# Mutating an antibody against a Dabb family protein

The target is a Dabb family protein from Mycobacteriales, or possibly one domain of it: MIKHVVAFKFRSEISDLDQQYIFAALNSFPDDYPTMRNWTLAPNSSNRDDTMSHAFIVEFDTRADLDAYLTGAAHEKFVQEVWRPAVKTQIIVTLESVGSIADSE

The starting antibody Fv, with heavy (H:) and light (L:) chains each numbered sequentially and target residues left unprefixed: VH: EVQLVESGGGLVKPGGSLRLSCAASGYSTKPFFAHWVRQAPGKGLEWIGYIFMNNGITHYNEKFKTRFTISVDKAKNSAYLQMNSLRAEDTAVYYCTRYVSIASPRFYWGQGTLVTVSS VL: DIQMTQSPSSLSASVGDRVTITCRASEDIYKYLAWYQQKPGKVPKLLIYDASTLQTGVPSRFSGTGSGTDYTLTISSLQPEDVATYFCQQSYNSPVTFGQGTKLEIK

A model of the two together, with the target as the first chain:
């Protein structure tokens, strides 16, 4: 199981209507990519660190499913035309489980 | 080439309710916001709120939030403005507008529908 | 809420004159500014969006300039059919807000 996490902040010159359009486009990804699991897009509510304003989190069963999403033509078009012009800063992490963190924790 | 057609305007008594419809026709493969804007006779334009047609998320001008509700029927590609507790000051032409572009943000307007609130 | 202040509220000019209408936002709107023309009994007609981009089908005598909080609509040579009320509109932040309008008349 692969978790892909993107935390980000919009450029200040991006309008609230255009931000909402981007949220809507992101939230359509699970319909466009049936291999996506447990899609979450939410504002950052941390009291300790507000560097990033939002994040999305998604899971894939395999690395191959993640790679198909990341290298697909539709993803690349979205990144170049929509995402990169709008996002001031982001952190991207891809996490692979090394085992269950079970109740013995 | 997306066309917006408002309907449901008419005469209503103070305290009454009315539901306006905004049908979008023509071809659009892109998500869009439907906005409601009104103009009282001889007055300026006043933004009421929007709905994102794909998921029903709404935002309202605080002035209208308690009396007006925006909703969507995705199957009919239509948005609605439910207006409650109507007052004489709500007499206006109500426009539906469409906002869809992030690179070229602009609004496409319907023809409007007249609501008259009178005894 | 972002306040949009138009100037002047009315204007009288001769055919052929250069006409300038200004719009000031209460805070930076990053060129999310549109200009509309409205004739009596008609829906507002979009003239300019993104502060300076001319809408398709609008005569080239109309132009828009500005950035930050200060924006200007210019008609380079006034024509009789340009008699109307003109509104600016910001769409940077909700609520979307409009200027109060400028009524333009021919002398």
């Amino acid at each position: 199981m692969i978790k892909h996490v993107v935390a980000f902040k919009f450029r200040s010159e991006i309008s609230d209507l255009d931000q909402q359009y981007i949220f809507a486009a992101l939230n359509s990804f699970p319909d466009d990519y049936p291999t996506m699991r447990n899609w979450t897009l939410a504002p950052n509510s941390s009291n300790r660190d507000d560097t990033m304003s939002h994040a999305f989190i998604v899971e894939f069963d395999t690395r191959a499913d993640l790679d198909a999403y990341l290298t697909g033509a539709a993803h690349e078009k979205f990144v170049q035309e929509v995402w990169r012009p709008a996002v001031k800063t982001q952190i991207i992490v891809t996490l692979e489980s090394v085992g269950s963190i079970a109740d013995s924790e | 080439e997306v066309q917006l057609v408002e309907s449901g305007g008419g005469l209503v008594k103070p305290g009454g309710s009315l539901r306006l419809s905004c049908a979008a026709s023509g071809y659009s493969t892109k998500p869009f916001f439907a906005h409601w804007v009104r103009q009282a006779p001889g007055k300026g334009l006043e933004w009421i709120g929007y709905i994102f047609m794909n998921n029903g998320i709404t935002h309202y001008n605080e002035k209208f939030k308690t009396r007006f509700t925006i909703s969507v029927d995705k199957a009919k590609n239509s948005a609605y403005l439910q207006m409650n507790s109507l007052r004489a000051e709500d007499t206006a032409v109500y426009y539906c507008t469409r906002y869809v572009s992030i690179a070229s943000p602009r609004f496409y307007w319907g023809q409007g529908t007249l609501v008259t609130v009178s005894s | 809420d972002i306040q949009m202040t138009q100037s002047p509220s009315s204007l009288s000019a001769s055919v052929g004159d250069r006409v300038t209408i200004t719009c000031r936002a209460s805070e930076d709107i990053y060129k999310y500014l549109a200009w509309y023309q409205q004739k009596p009994g008609k829906v507002p007609k979009l003239l300019i969006y993104d502060a300076s981009t001319l809408q398709t089908g609008v005569p080239s005598r109309f132009s828009g300039t500005g950035s930050g909080t200060d924006y200007t609509l210019t008609i380079s040579s006034l024509q009789p059919e340009d008699v109307a009320t003109y509104f600016c509109q910001q769409s940077y932040n909700s609520p979307v807000t409009f200027g109060q309008g400028t009524k333009l008349e021919i002398k």

All structures and effects described here are computed predictions, and real binding may differ.

Candidate 1 combines H:Tyr99Phe, H:Ile102Val, L:Tyr32Leu and L:Tyr92Phe. In CDR-H3, H:Tyr99 rests against Leu17 and hydrogen-bonds to Asp18, which H:Ile102 also touches. L:Tyr32 hydrogen-bonds to Asp18 and the Ser15 backbone, while L:Tyr92 lies along the Glu13–Ser15 loop and bonds to the backbone of Ser12 and Asp16. Compared with the starting design, our first reference, predicted binding is greatly reduced. No reliable complex emerges. Stripping the tyrosine hydroxyls probably costs hydrogen bonds, though no single mutation can be blamed.

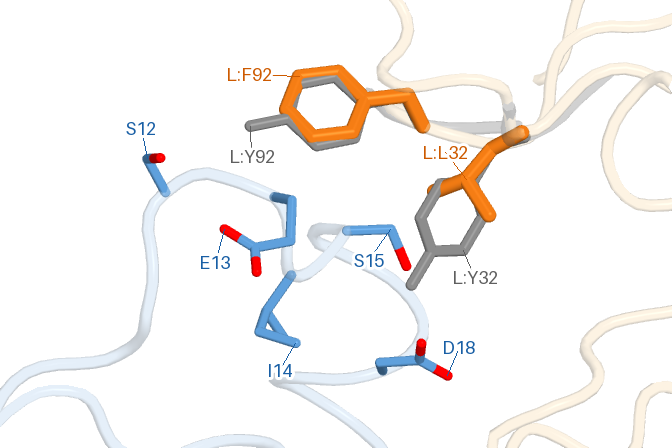
L:Tyr92Phe and L:Tyr32Leu beside Ser12–Ser15 and Asp18, with old side chains in gray, new ones in orange and target residues in blue. Only one of the repeated predictions is pictured each time, with dashes for its possible hydrogen bonds; the text counts only contacts that most of the models share.

Candidate 2 makes H:Pro105Asn and H:Phe107Ile in CDR-H3, where the old residues only graze Asp18 and Leu17, respectively. The pair is predicted to be deleterious. Neither replacement keeps a stable contact with the target. So little direct contact is lost that the cause may lie within the antibody, where a rigid proline and an aromatic ring could help shape the loop.

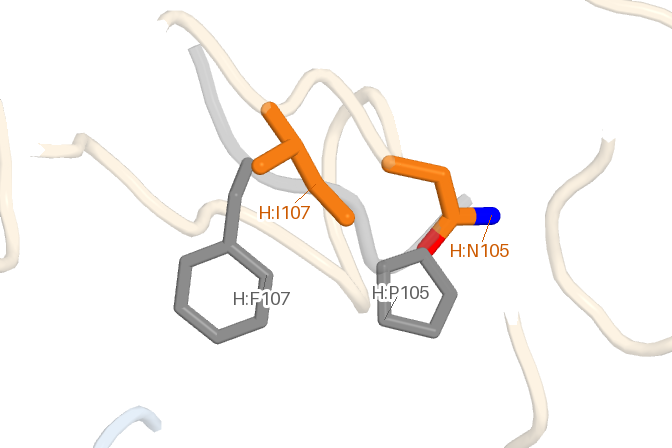
H:Phe107Ile and H:Pro105Asn, with the old binder overlaid on the new pose and no target residue near enough to draw.

Candidate 3 carries H:Phe33Gln, H:Tyr50Val, H:Tyr99Lys and H:Ile102Lys. H:Phe33 sits against Gln20 and Tyr21, both tyrosines against Leu17, and H:Ile102 against Asp18. The set is predicted to be very harmful. H:Gln33 loses hold of the target, H:Val50 hardly reaches Leu17, and H:His35 loses Leu17 too. H:Lys102 finds Tyr21, but H:Lys99 only brushes Asp18. Positive charge near an aspartate apparently cannot make up for dismantling the aromatic cover over this helix.

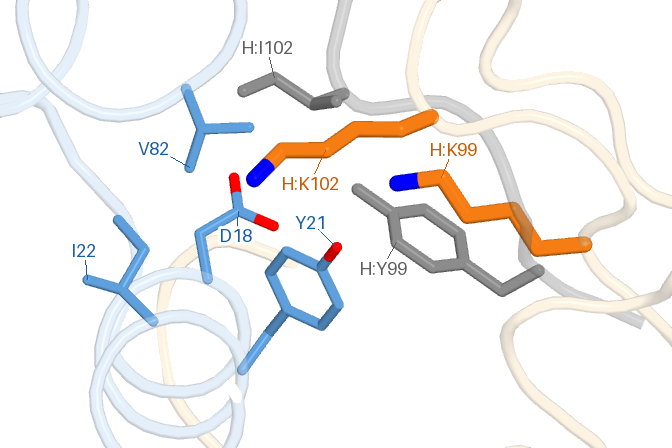
H:Ile102Lys and H:Tyr99Lys near Asp18, Tyr21, Ile22 and Val82, with the old binder overlaid on the new pose.

Candidate 4 brings together H:Phe33Val, H:Tyr50Phe, H:Ser101Glu and L:Tyr92Thr. The aromatic residues contact Gln20 and Tyr21, Leu17, and the Ser12–Asp16 stretch, respectively, while H:Ser101 just reaches Asp18. Predicted binding falls sharply, and the antibody cannot be placed with confidence. Smaller side chains at H:33 and L:92 could leave gaps, and a glutamate near Asp18 could be repelled, but these effects cannot be separated.

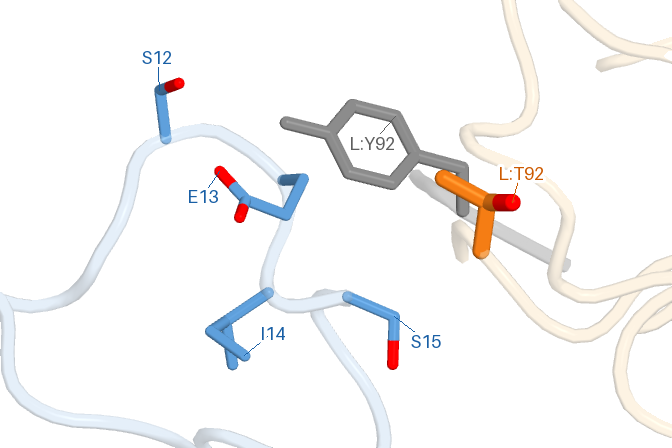
L:Tyr92Thr beside Ser12, Glu13, Ile14 and Ser15.

Candidate 5 introduces H:Phe52Leu, L:Tyr30Leu, L:Ser91Asp and L:Tyr92Lys. H:Phe52 touches Ala24, L:Tyr30 touches Glu13, L:Ser91 skims Ser15 and Leu17, and L:Tyr92 spans the target loop. Together they are predicted to be deleterious. Both leucines keep their predecessors' contacts, and L:Asp91 stays marginal. L:Lys92 retains Ser15 and the backbone bond to Asp16 but gives up Ser12, Glu13 and Ile14. L:Ser94 also drops a hydrogen bond to Asp16, and H:Lys30 ends up near another lysine. A looser grip on the loop is a plausible cause.

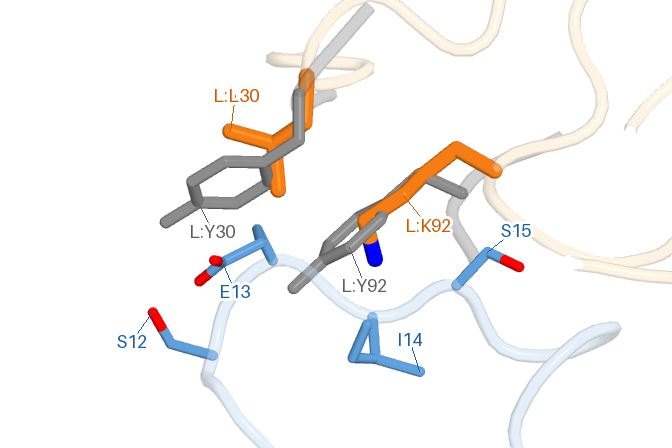
L:Tyr92Lys and L:Tyr30Leu along Ser12–Ser15.

Candidate 6 has just L:Ser91Lys, at the CDR-L3 position that lightly touches Ser15 and Leu17. Predicted binding is reduced. The lysine adds no firmer contact, and across the interface H:Pro31 loses Tyr21. Both charges tried here appear in weaker predicted binders, which suggests that a small, neutral residue better suits this spot beside hydrophobic Leu17.

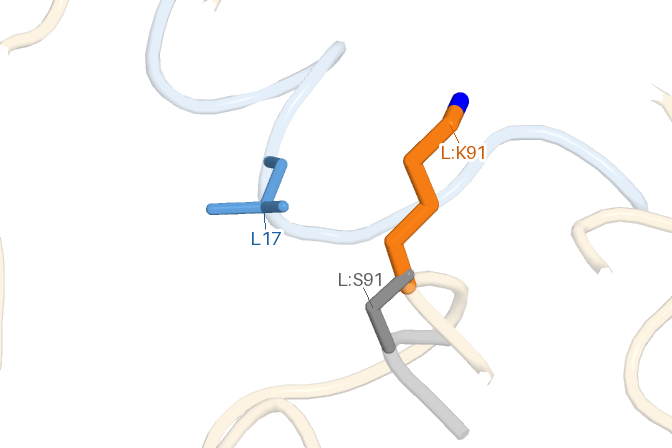
L:Ser91Lys next to Leu17.

Candidate 7 is H:Ile102Phe, replacing a CDR-H3 residue whose only firm contact is Asp18. This mutation is predicted to be beneficial, and the candidate becomes the reference. The ring keeps Asp18 and extends to Tyr21, Ile22 and Val82, while neighboring H:Ser101 gains a hydrogen bond to Asp18. Phenylalanine probably works by covering a hydrophobic patch between helices that isoleucine cannot reach.

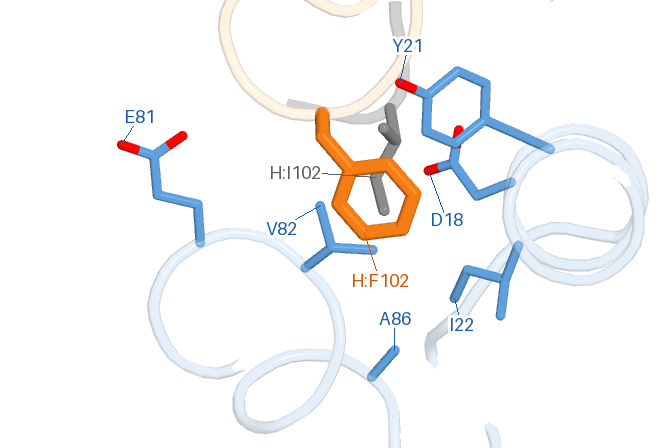
H:Ile102Phe among Asp18, Tyr21, Ile22, Glu81, Val82 and Ala86.

Candidate 8 tests H:Phe107Val alone, where the ring makes only glancing contact with Leu17. The change is predicted to be harmful. Valine has no lasting target contact, and L:Tyr30 slips away from Ser12. As with the isoleucine in candidate 2, a smaller side chain may give CDR-H3 less support, though the contacts alone do not establish this.

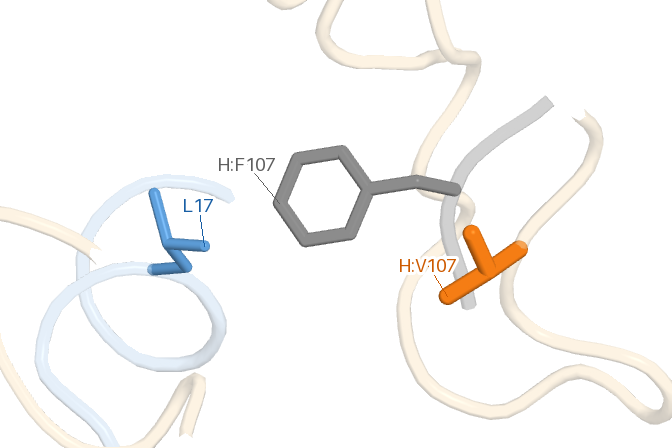
H:Phe107Val near Leu17.

Candidate 9 makes H:Tyr50Asp in CDR-H2, where the tyrosine leans on Leu17. Predicted binding is reduced. Aspartate scarcely reaches Leu17 or Gln20, L:Ser94 loses a hydrogen bond to Asp16, and L:Tyr30 loses Ser12. A short, charged side chain is likely a poor cover for a leucine, especially on a surface that is already acidic.

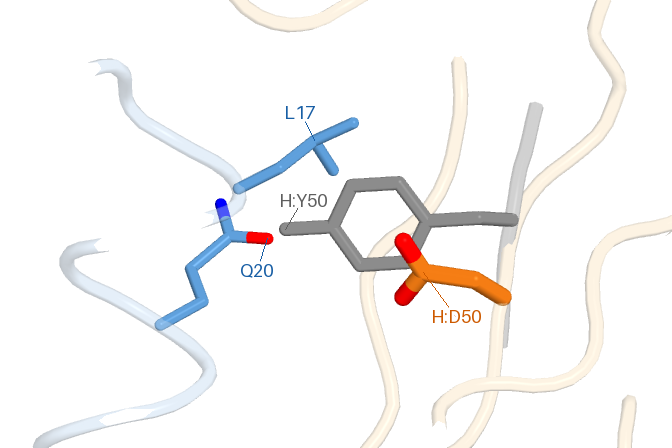
H:Tyr50Asp beside Leu17 and Gln20.

Candidate 10 pairs H:Pro31Ile with H:Asn54Tyr. The CDR-H1 proline touches Tyr21, and the CDR-H2 asparagine has no regular partner on the target. Predicted binding is improved, so both mutations join the reference. H:Ile31 covers Tyr21, Ala24 and Ala25, and H:Tyr54 hydrogen-bonds to Asp31. H:Lys30 also gains a salt bridge with Asp32 and H:Phe33 reaches Ala24, although H:Tyr99 loses its bond to Asp18. The gain probably comes from engaging more of the helix, whose small alanines leave room for a branched hydrophobic side chain. Either mutation could contribute.

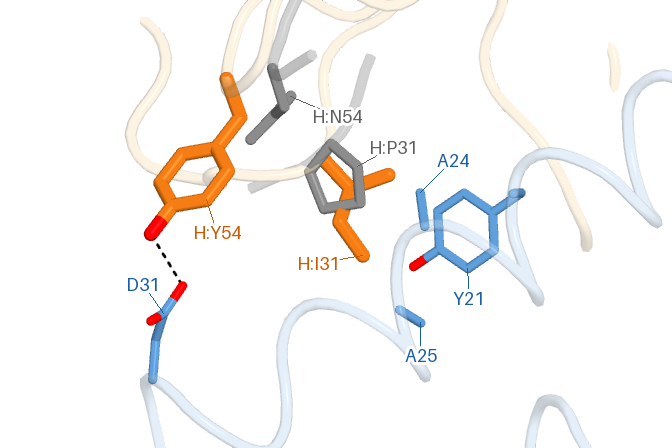
H:Pro31Ile and H:Asn54Tyr with Tyr21, Ala24, Ala25 and Asp31.

Candidate 11 combines H:Ile31Asn, L:Tyr30Val, L:Tyr32Glu and L:Tyr92Leu. H:Ile31 covers Tyr21 and the two alanines, L:Tyr30 touches Glu13, L:Tyr32 bonds to Ser15 and Asp18, and L:Tyr92 follows the target loop. The combination is predicted to be strongly deleterious, leaving no trustworthy binding pose. Likely contributors are a polar residue on a hydrophobic patch, a negative charge facing Asp18, and the loss of aromatic rings along the loop.

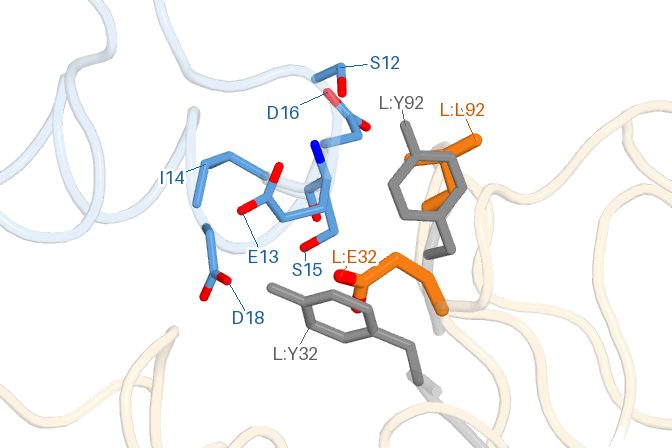
L:Tyr92Leu and L:Tyr32Glu beside Ser12–Asp16 and Asp18.

Candidate 12 is L:Tyr30Phe, which removes the hydroxyl from the CDR-L1 ring lying against Glu13. It is predicted to be neutral, and the reference stays as it is. Phenylalanine makes the same contact, so the hydroxyl seems to add little here.

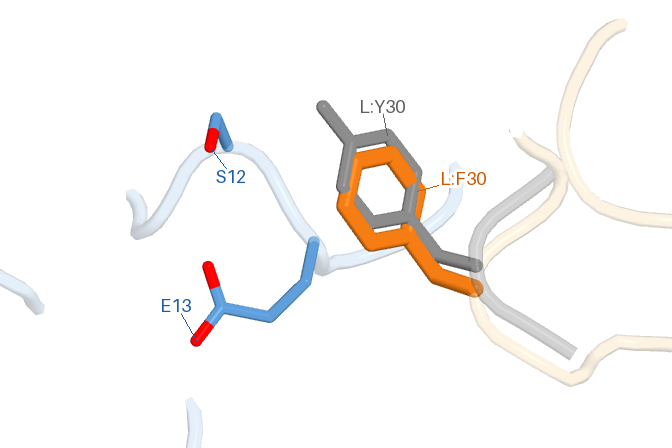
L:Tyr30Phe near Ser12 and Glu13.

Candidate 13 makes H:Tyr99Thr, at a CDR-H3 residue that contacts Leu17 in the current reference. Predicted binding is drastically reduced, and no dependable complex is found. This single mutation shows how much rests on the position. Threonine keeps a hydroxyl but is probably too short to cover Leu17 or reach Asp18. Phenylalanine and lysine also appeared here in poor candidates, though only alongside other mutations.

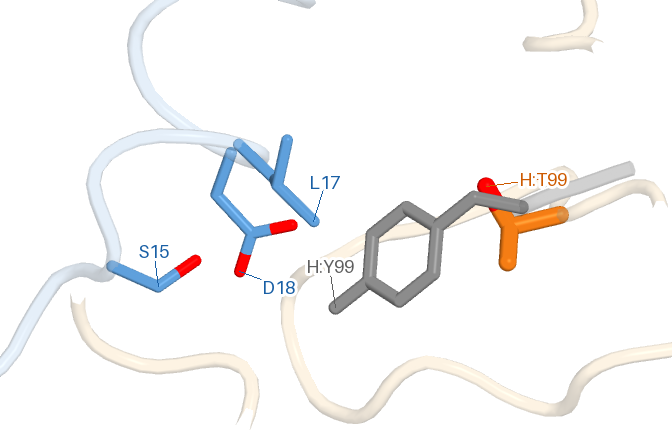
H:Tyr99Thr near Ser15, Leu17 and Asp18, with the variant overlaid on the earlier design's pose.

Candidate 14 carries H:Lys30Gly, H:Ile31Val, H:Tyr50Asp and H:Phe107Leu. H:Lys30 touches Ser28 and pairs with Asp32, H:Ile31 covers Tyr21, Ala24 and Ala25, and both aromatics border Leu17, H:Phe107 only lightly. These mutations are predicted to be severely harmful, and the pose becomes uncertain. H:Tyr50Asp was already unfavorable alone. Removing the salt-bridging lysine and trimming two hydrophobic side chains plausibly adds to the damage.

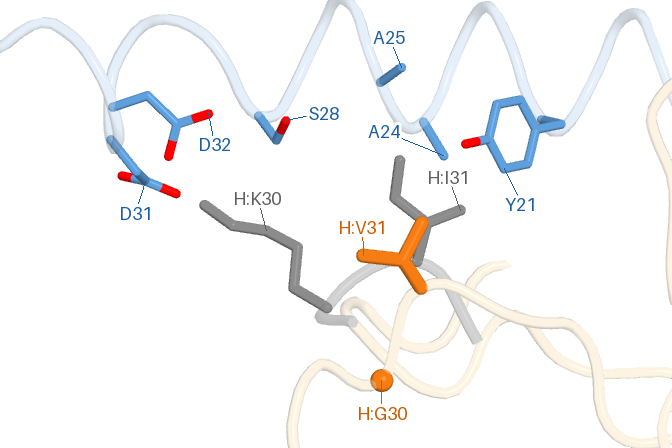
H:Ile31Val and H:Lys30Gly near Tyr21, Ala24, Ala25, Ser28, Asp31 and Asp32, with the variant overlaid on the earlier design's pose.

Candidate 15 introduces H:Phe52Leu, H:Asn55Asp, L:Asn93Lys and L:Ser94Thr. H:Phe52 touches Ala24, while H:Asn55 has no consistent target contact. In CDR-L3, L:Asn93 grazes Asp16, and L:Ser94 hydrogen-bonds to it through both backbone and side chain. The set is predicted to be helpful and becomes the new reference. H:Leu52 keeps Ala24, and H:Asp55 stays clear of the target. L:Lys93 settles against Asp16, where its charge is complementary, though no salt bridge is seen. L:Thr94 preserves serine's bonds and adds contact with Leu17, presumably through its methyl group. The light-chain pair offers the likeliest explanation, but neither mutation is tested alone.

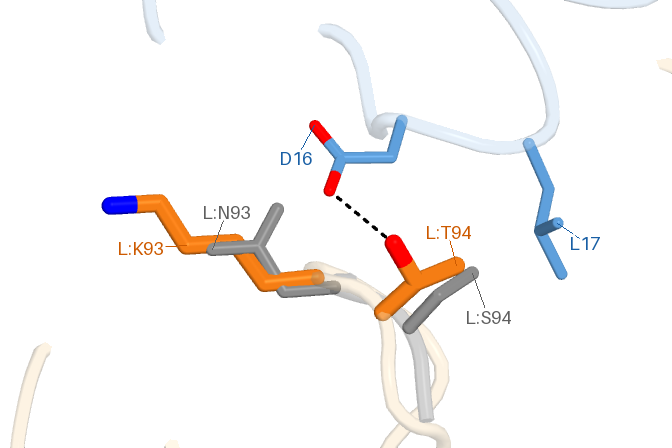
L:Ser94Thr and L:Asn93Lys beside Asp16 and Leu17.

Candidate 16 is L:Tyr30Thr, again changing the residue that rests on Glu13. Predicted binding is essentially unchanged, and the mutation is not carried forward. Threonine keeps the contact and adds a hydrogen bond to the Glu13 backbone, while L:Tyr92 picks up Ile14. These may simply offset the lost ring. With phenylalanine also tolerated, the position looks permissive.

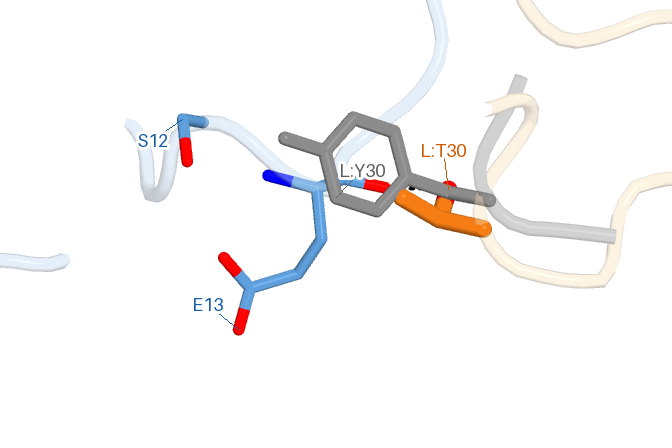
L:Tyr30Thr near Ser12 and Glu13.

Candidate 17 makes H:Tyr54Leu, replacing the tyrosine that hydrogen-bonds to Asp31. The swap is predicted to be harmless but no real gain, so the reference keeps tyrosine. Leucine makes no sustained target contact and H:Lys30 loses Ser28, while L:Tyr32 and L:Tyr92 add contacts with Asp18 and Ile14, respectively. The Asp31 bond seems dispensable, hinting that H:Pro31Ile supplied much of the benefit in candidate 10.

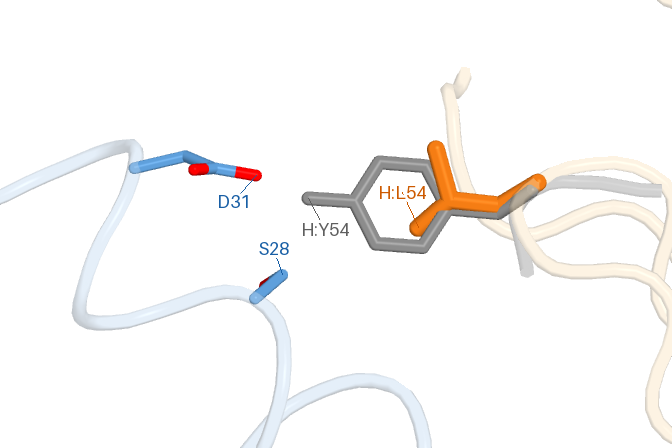
H:Tyr54Leu near Ser28 and Asp31.

The best design overall is candidate 15, with a confidently modelled interface and predicted binding far better than at the start. It carries H:Pro31Ile, H:Phe52Leu, H:Asn54Tyr, H:Asn55Asp, H:Ile102Phe, L:Asn93Lys and L:Ser94Thr.

Its sequences are: VH: EVQLVESGGGLVKPGGSLRLSCAASGYSTKIFFAHWVRQAPGKGLEWIGYILMYDGITHYNEKFKTRFTISVDKAKNSAYLQMNSLRAEDTAVYYCTRYVSFASPRFYWGQGTLVTVSS VL: DIQMTQSPSSLSASVGDRVTITCRASEDIYKYLAWYQQKPGKVPKLLIYDASTLQTGVPSRFSGTGSGTDYTLTISSLQPEDVATYFCQQSYKTPVTFGQGTKLEIK

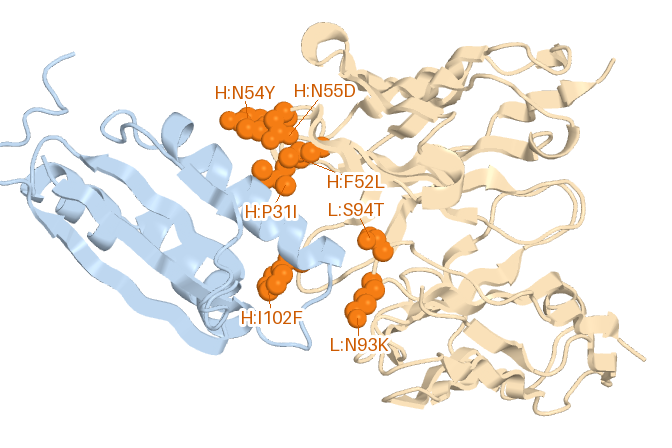
The final complex, with the target in pale blue, the antibody in pale orange and side chains that differ from the start as orange spheres.

For this target, the predictions favor broad hydrophobic cover over the helix that begins at Asp16. Leu17 is best enclosed by H:Tyr99, H:Tyr50 and H:His35, with the tyrosines also hydrogen-bonding to Asp18 and Gln20, respectively. H:102 suits an aromatic ring that reaches Tyr21, Ile22, Val82 and Ala86. Farther along the helix, H:Ile31 and H:Phe33 cover Tyr21 and the neighboring alanine surface.

Around that core, the predictions favor hydrogen-bond donors and well-placed positive charge. L:Tyr32 and L:Tyr92 hold the target loop and Asp18, L:Lys93 and L:Thr94 meet Asp16, and H:Lys30 pairs with Asp32, although the evidence for these residues comes from combined mutations. L:30 and H:54 leave room for variation. The changes to avoid are shrinking H:Tyr99 or the seemingly peripheral H:Phe107, putting charge beside Leu17 at H:50 or L:91, and replacing several interface aromatics at once.